Designing a nanobody against the exposed strand of PqqD

His40 is the most distinctive residue of this site on the target. It lies in a strand, Gly36 to Leu41, whose backbone is open to pairing with a binder, and it offers an aromatic, polar side chain among mostly nonpolar neighbors such as Ile38 and Leu41. The target is coenzyme PQQ synthesis protein D (PqqD) from Actinoalloteichus, a small protein of the pathway that makes the cofactor PQQ. All structures and binding effects described here come from computation; none has been measured.

Target sequence: MSAPETPAPSTSVALAKGVSSTPVVDGLTLLDERSGMIYHLNHTGFLALTALLDGGTEAATAALCARYATTAQDARDDVVHLLATLEARRLVIRA

The binder is a nanobody, numbered sequentially along the chain shown.

Starting nanobody sequence: DVQLVESGGGLVHPGGSLRLSCAASGRTSGIAIMGWFRQAPGKDREFVAAITWSDGSTYYADSVQGRFTISRDNDKNSVYLQMNSLKPEDTAVYYCAALVSSDYIQPLKDSKYWGRGTQVTVSS

Structure prediction before any mutation:
Amino acid sequence: MSAPETPAPSTSVALAKGVSSTPVVDGLTLLDERSGMIYHLNHTGFLALTALLDGGTEAATAALCARYATTAQDARDDVVHLLATLEARRLVIRA
Amino acid sequence: DVQLVESGGGLVHPGGSLRLSCAASGRTSGIAIMGWFRQAPGKDREFVAAITWSDGSTYYADSVQGRFTISRDNDKNSVYLQMNSLKPEDTAVYYCAALVSSDYIQPLKDSKYWGRGTQVTVSS
């Protein structure tokens, strides 16, 4: 029996001002125009970010589970880690 | 592993041009982005230009936009930086970087693969 967790409160996630995204064949490129930093997300990161922007951590977790052979716990852990990375780089904001 | 070798640096007068080359060898099939950074004495390494390997999208720092052009030759696993209208503030060691993406998100600046650099000096 999987152990349900009380999820962290859901919040809207949006790209920070000055960050633009460009889909590419092997994923997604983010440009932070404020710093000139270039980031590449692989296909899994692209899916997770797209779902984060659409419906937060719950949506991103569900999207990863629907596409990949992963558990809900592992997917949520990956999403939380991705979000923390995005926030630390100021690529997203919580709305 | 990926090895990167830069060439084409040198001394030029202001307004002049140089073309830098960077050849990648080794396990190059996973390269997602290649690009150029530069470092002037006493300053942090700063981004100059990048090109995506799969579709050739290009990105430039504001300070070089319109003067520098990055291009690629996938058959030779090489990227080039055409530098026109050079200014003294372009003086730096120029480093090639290659990002082999294996995580959800990776910045080009944090790539593990860098060349040894090539000196560009713009002087009267």

In the starting model, the binder's CDR3 runs along the target strand. Gln106 and Leu108 pair backbone to backbone with His40 and Ile38, Tyr104 reaches Thr44, Gly45, Asp78 and Leu82, and Asp110 forms a salt bridge with Arg89. CDR1 lies near His40, while CDR2 covers Val24, Val25, Thr29 and Leu31. Each candidate below carries one replacement on the running best, which changes only when a candidate ranks better.

The first candidate is K109F, near the end of CDR3. It ranks far worse, and the starting design remains the running best. Lys109 lies against the target's Met37; with Phe109 the model no longer settles on a reliable placement. A likely reason is that a bulky aromatic ring fits poorly where a flexible, charged chain sat.

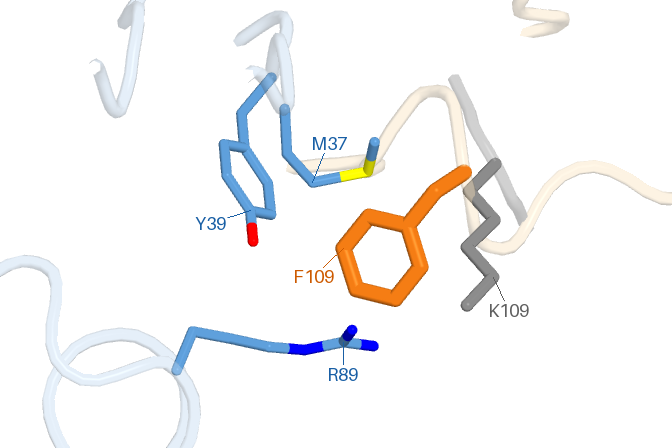
Close-up of K109F with target residues Met37, Tyr39 and Arg89; the old side chain is gray, the new one orange and the target blue. Here and below, any dashes link polar atoms that lie close in one sampled model; the text goes by what most predictions agree on, which may be fewer bonds.

Y59S trims a large CDR2 side chain to a small one. Predicted binding is far weaker, so the running best stands. Tyr59 rests against Thr29, Leu31 and Ile38 of the target, and the serine version has no dependable pose. Serine is probably too small to replace that nonpolar contact.

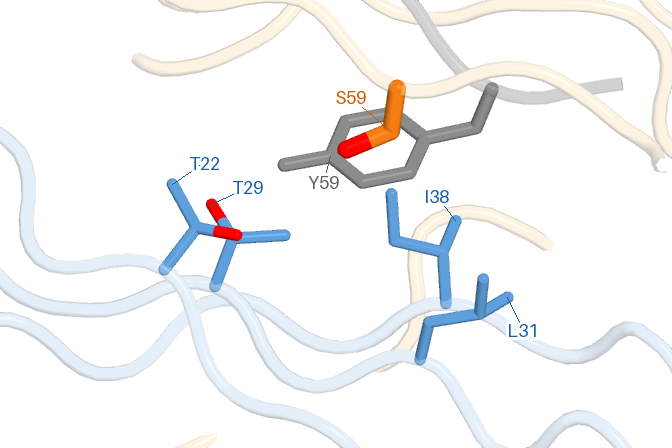
Close-up of Y59S with target residues Thr22, Thr29, Leu31 and Ile38.

Y59I tests the same position with a greasy but non-aromatic side chain. This candidate is also expected to be a far weaker binder and is not carried forward. The tyrosine's contacts with Thr29, Leu31 and Ile38 cannot be traced in a trustworthy model of Ile59. Nonpolar character alone seems not to be enough here, which hints that the aromatic ring matters.

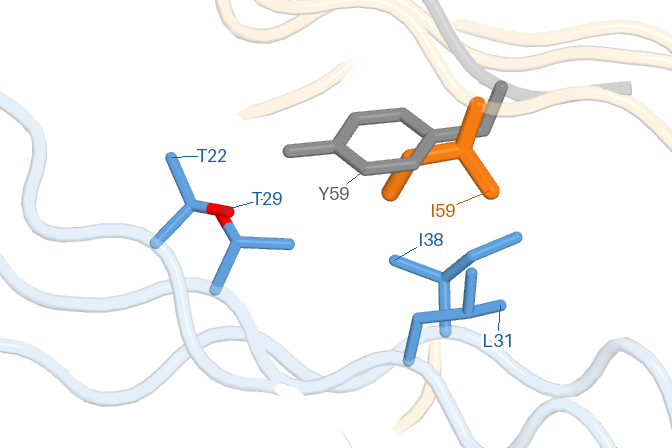
Close-up of Y59I with target residues Thr22, Thr29, Leu31 and Ile38.

A32V enlarges a small CDR1 side chain. The predicted effect is positive, and this candidate becomes the running best. Ala32 touches only His40 on the target; Val32 keeps that contact and adds one with Asp26. The modest extra bulk plausibly fills space between the two.

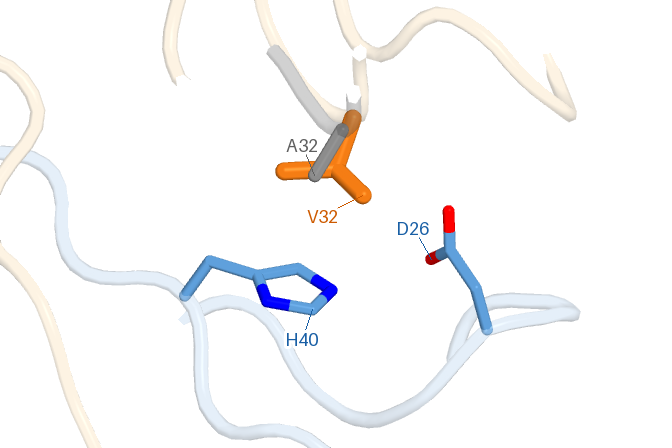
Close-up of A32V with target residues Asp26 and His40.

P107G removes the side chain of a CDR3 residue lying between the two strand-pairing positions. It ranks about level with the running best, which is kept. Pro107 contacts the target's Tyr39 and Arg89, whereas Gly107 makes only slight contact with Ile38 and Tyr39. The proline's contacts therefore appear to contribute little overall.

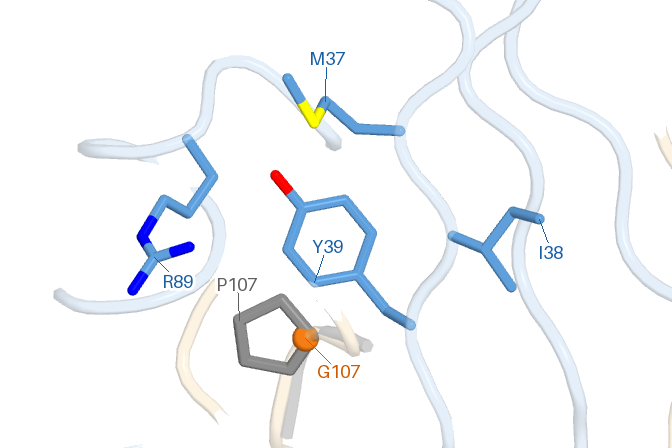
Close-up of P107G with target residues Met37, Ile38, Tyr39 and Arg89.

P107N puts a short polar side chain at that position instead. This one ranks better and is carried forward as the running best. Asn107 still lies against Tyr39 but gives up the proline's contact with Arg89. The contact list does not explain the gain; a compact polar group may simply suit this spot.

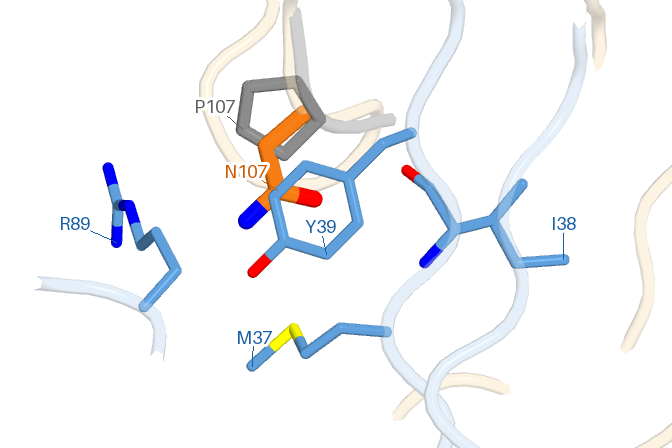
Close-up of P107N with target residues Met37, Ile38, Tyr39 and Arg89.

L99M changes a residue at the start of CDR3. Predicted binding is far weaker, and the running best is unchanged. Leu99 only grazes His40, while Met99 sits firmly against it, and the binder's Ser54 gains contact with Val25. These added contacts do not account for the drop, whose cause stays open.

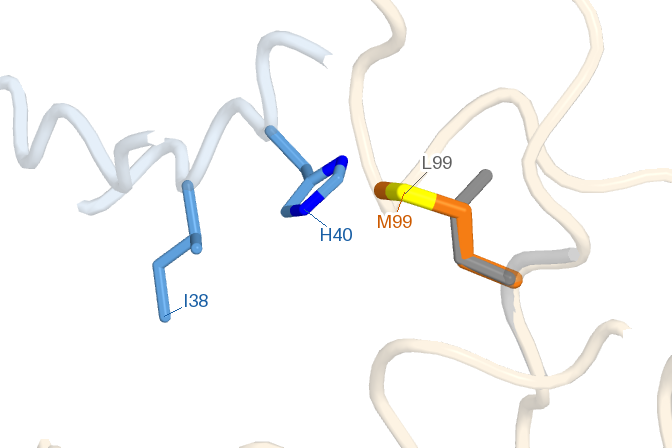
Close-up of L99M with target residues Ile38 and His40.

S101L swaps a small polar CDR3 residue for a larger nonpolar one. The candidate ranks far worse and is dropped. Ser101 lightly touches His40 and Asn42 of the target; with Leu101 there is no pose to rely on. Leucine's size and lack of polarity probably suit these polar neighbors badly.

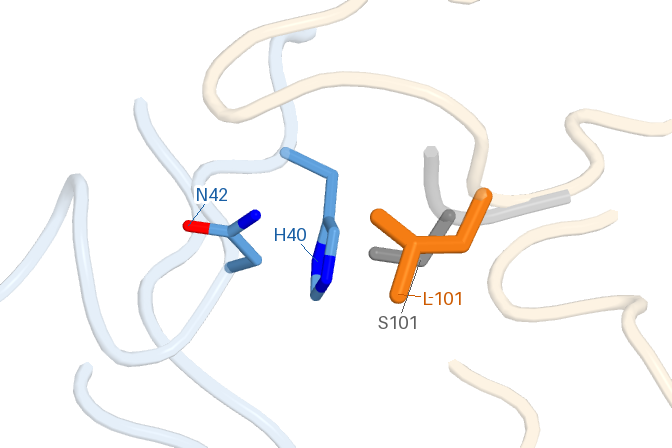
Close-up of S101L with target residues His40 and Asn42.

N107Q lengthens the polar side chain now present at position 107. It is expected to be a weaker binder, so Asn107 stays. Asn107 contacts only Tyr39, yet Gln107 touches Met37 and Tyr39 and hydrogen-bonds to Tyr39 and Arg89. More contacts do not bring a better rank; one possible cost is holding a longer, more flexible chain in place.

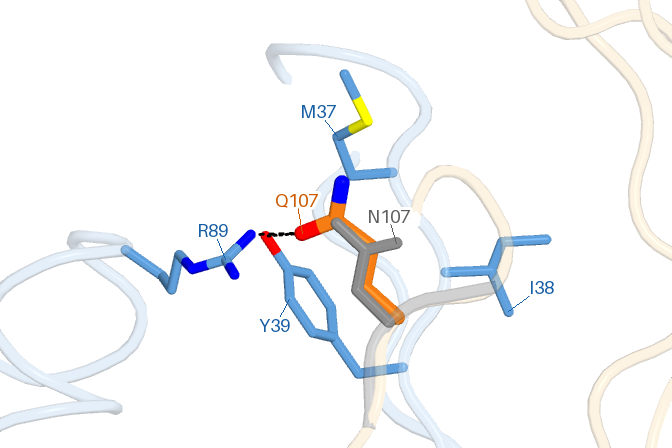
Close-up of N107Q with target residues Met37, Ile38, Tyr39 and Arg89.

I33Y places a large aromatic residue in CDR1. The predicted effect is strongly negative, and the running best remains. Ile33 makes only light contact with the target's Ile38 and His40, and no confident arrangement emerges for Tyr33. The added bulk may be more than this part of the interface can hold.

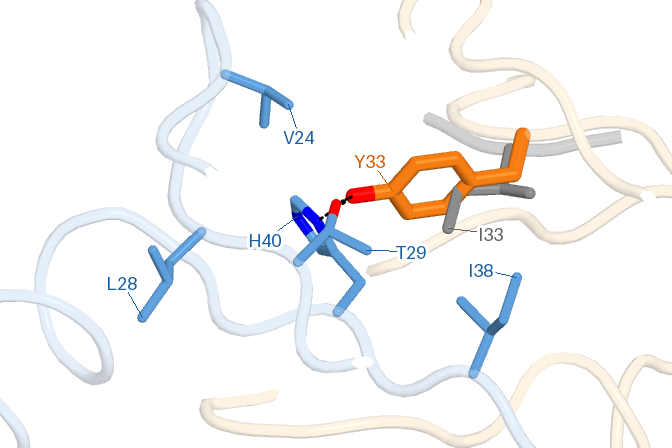
Close-up of I33Y with target residues Val24, Leu28, Thr29, Ile38 and His40.

T52Y brings a similar increase in size to CDR2. It ranks worse, and Thr52 is retained. Thr52 brushes Val24 and Thr29, while Tyr52 lies against Val24, Thr29 and His40 and hydrogen-bonds to the latter two. Elsewhere on the binder, Ile33 and Leu99 gain contact with His40 and Ser54 a hydrogen bond to Asp26, but Asp55 loses Val24. The larger residue may disturb its neighbors, a cost that the new contacts do not repay in the prediction.

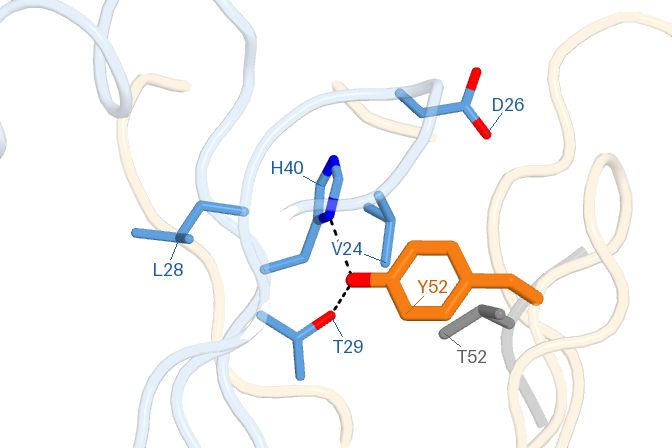
Close-up of T52Y with target residues Val24, Asp26, Leu28, Thr29 and His40.

N107F returns to position 107 with an aromatic side chain. Predicted binding falls far below that of the running best, which keeps Asn107. The asparagine's contact with Tyr39 gives way to a model without a reliable pose. A large nonpolar ring appears unsuited to a place that accepts small or compact polar residues.

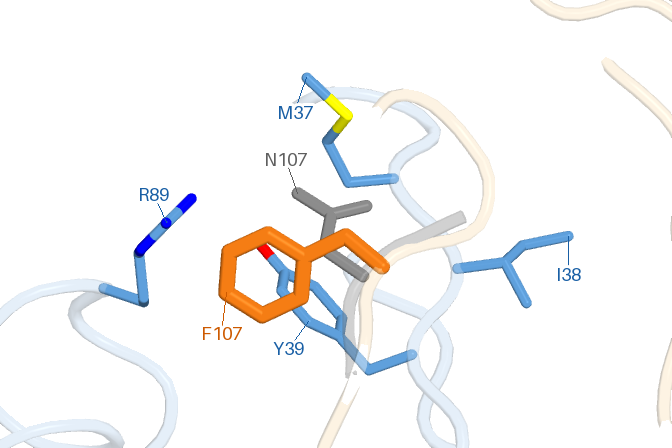
Close-up of N107F with target residues Met37, Ile38, Tyr39 and Arg89.

S57F introduces a ring into CDR2. The candidate is expected to be a stronger binder and becomes the running best. Ser57 has no steady contact with the target, whereas Phe57 lies against Thr22 and Val24. The likely benefit is new nonpolar contact where the serine offered almost none.

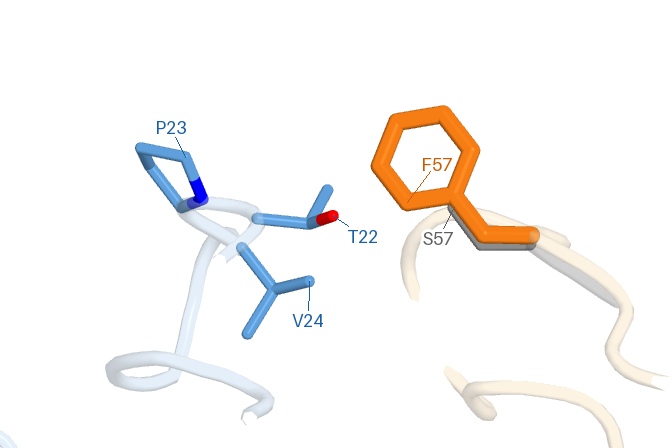
Close-up of S57F with target residues Thr22, Pro23 and Val24.

D55F makes a comparable change two residues earlier in CDR2. It ranks far worse, and Asp55 stays. The aspartate touches Val24 and Val25, and its side chain hydrogen-bonds to the backbone of Val25; the Phe55 model offers no confident pose. Phenylalanine cannot make that side-chain hydrogen bond, which may be much of the loss.

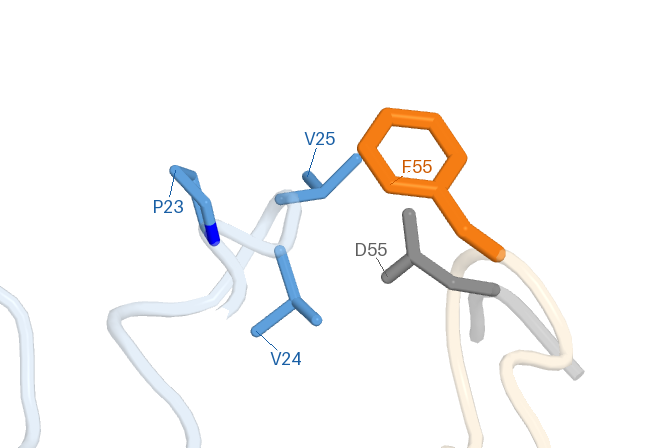
Close-up of D55F with target residues Pro23, Val24 and Val25.

Y59F strips only the hydroxyl from Tyr59. The rank is essentially unchanged, and the running best keeps its tyrosine. Phe59 holds the same contacts with Thr29, Leu31 and Ile38, and the binder's Ile105 also gains Thr85. The hydroxyl therefore seems dispensable, while the ring is preserved.

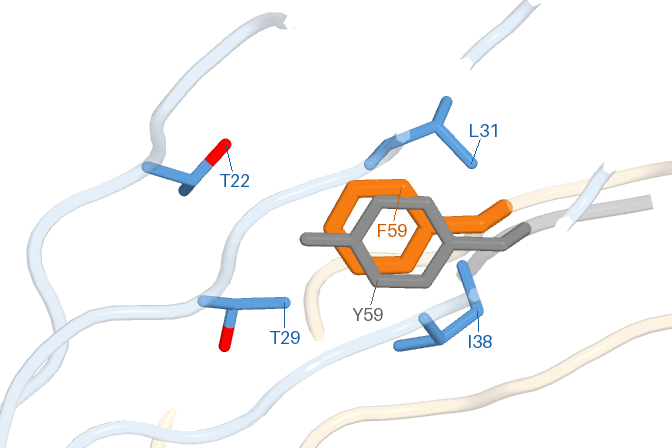
Close-up of Y59F with target residues Thr22, Thr29, Leu31 and Ile38.

Q106F alters a CDR3 residue that pairs with the target strand. Predicted binding is far weaker, and the replacement is not kept. Both Gln106 and Phe106 form the backbone-to-backbone hydrogen bond with His40, so that bond cannot explain the fall. The exchange of a polar side chain for a bulky aromatic one is a possible, unproven cause.

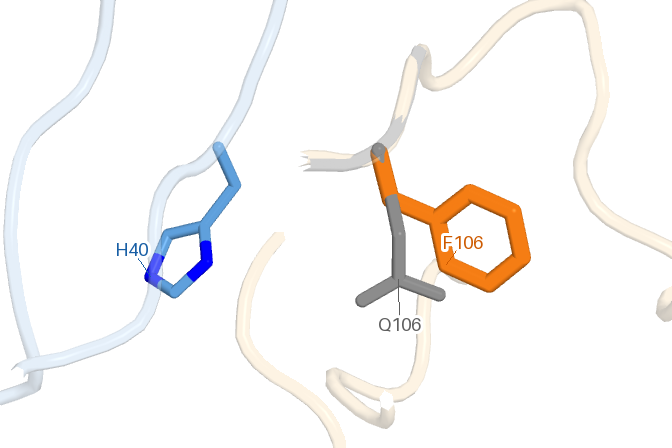
Close-up of Q106F with target residue His40.

D103V replaces a charged CDR3 residue with a nonpolar one. It ranks worse, leaving Asp103 in the running best. The backbone of residue 103 hydrogen-bonds to the target's Asn42 in both versions. The recorded contact is thus no explanation, though losing the negative charge may matter.

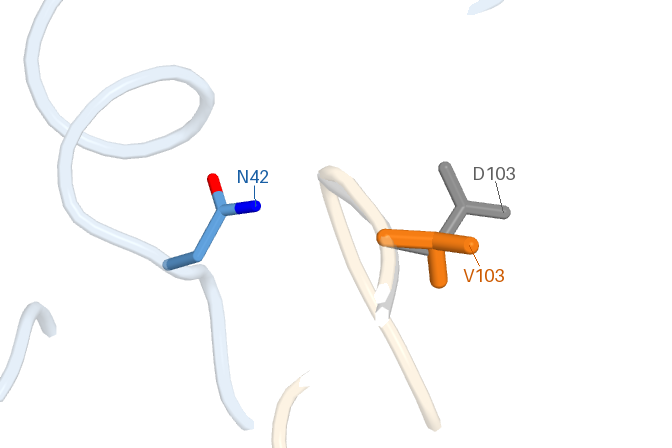
Close-up of D103V with target residue Asn42.

V32I adds a little more bulk at the CDR1 position already changed from alanine. The predicted effect is negative, and Val32 remains. Ile32 keeps His40 but loses Asp26, and the binder's Thr52 loses Val24. Leu99 gains His40, Ser102 a backbone hydrogen bond to Asn42, and Ile105 Thr85, without making up the difference. Valine's size appears to fit better here than either alanine's or isoleucine's.

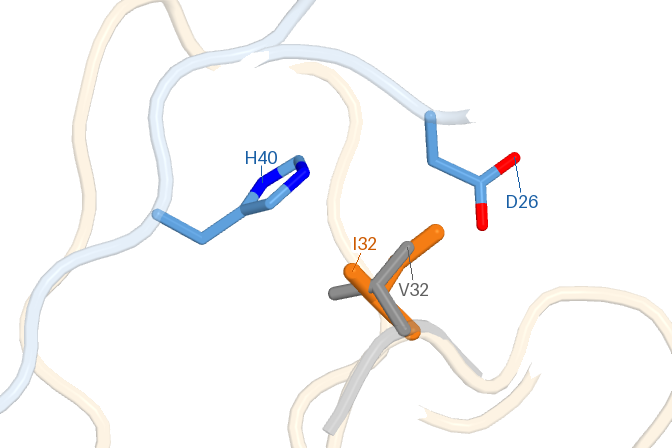
Close-up of V32I with target residues Asp26 and His40.

The overall best design carries A32V/P107N/S57F, and its predicted binding is far stronger than that of the starting nanobody.

Final nanobody sequence: DVQLVESGGGLVHPGGSLRLSCAASGRTSGIVIMGWFRQAPGKDREFVAAITWSDGFTYYADSVQGRFTISRDNDKNSVYLQMNSLKPEDTAVYYCAALVSSDYIQNLKDSKYWGRGTQVTVSS

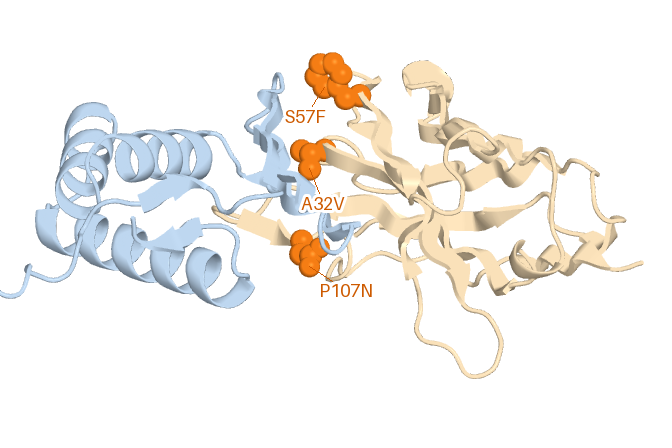
The whole final complex, with the target pale blue, the binder pale orange and the side chains that differ from the start shown as orange spheres.

For this target, the predictions favor a CDR3 that pairs with the strand around Ile38 and His40 while keeping Gln106, Asp103, Ser101 and Lys109, at least over the single alternative tried at each. Tyr104 and Asp110 make prominent polar contacts with Asp78 and Arg89, but neither was varied, so their importance is only inferred. Position 107 favors compact asparagine; proline and glycine rank slightly behind it or thereabouts, glutamine is worse, and phenylalanine is far worse.

In CDR2, position 59 wants an aromatic ring, with or without a hydroxyl, against Thr29, Leu31 and Ile38. Position 57 benefits from phenylalanine beside Thr22 and Val24, whereas position 55 favors aspartate, which can hydrogen-bond to the backbone of Val25. In CDR1, valine at position 32 suits the space by Asp26 and His40. Large aromatic residues are best avoided at positions 33 and 52, and methionine at 99. Added contacts are a poor guide by themselves: L99M, N107Q and T52Y all gain some, yet all are predicted to bind less well.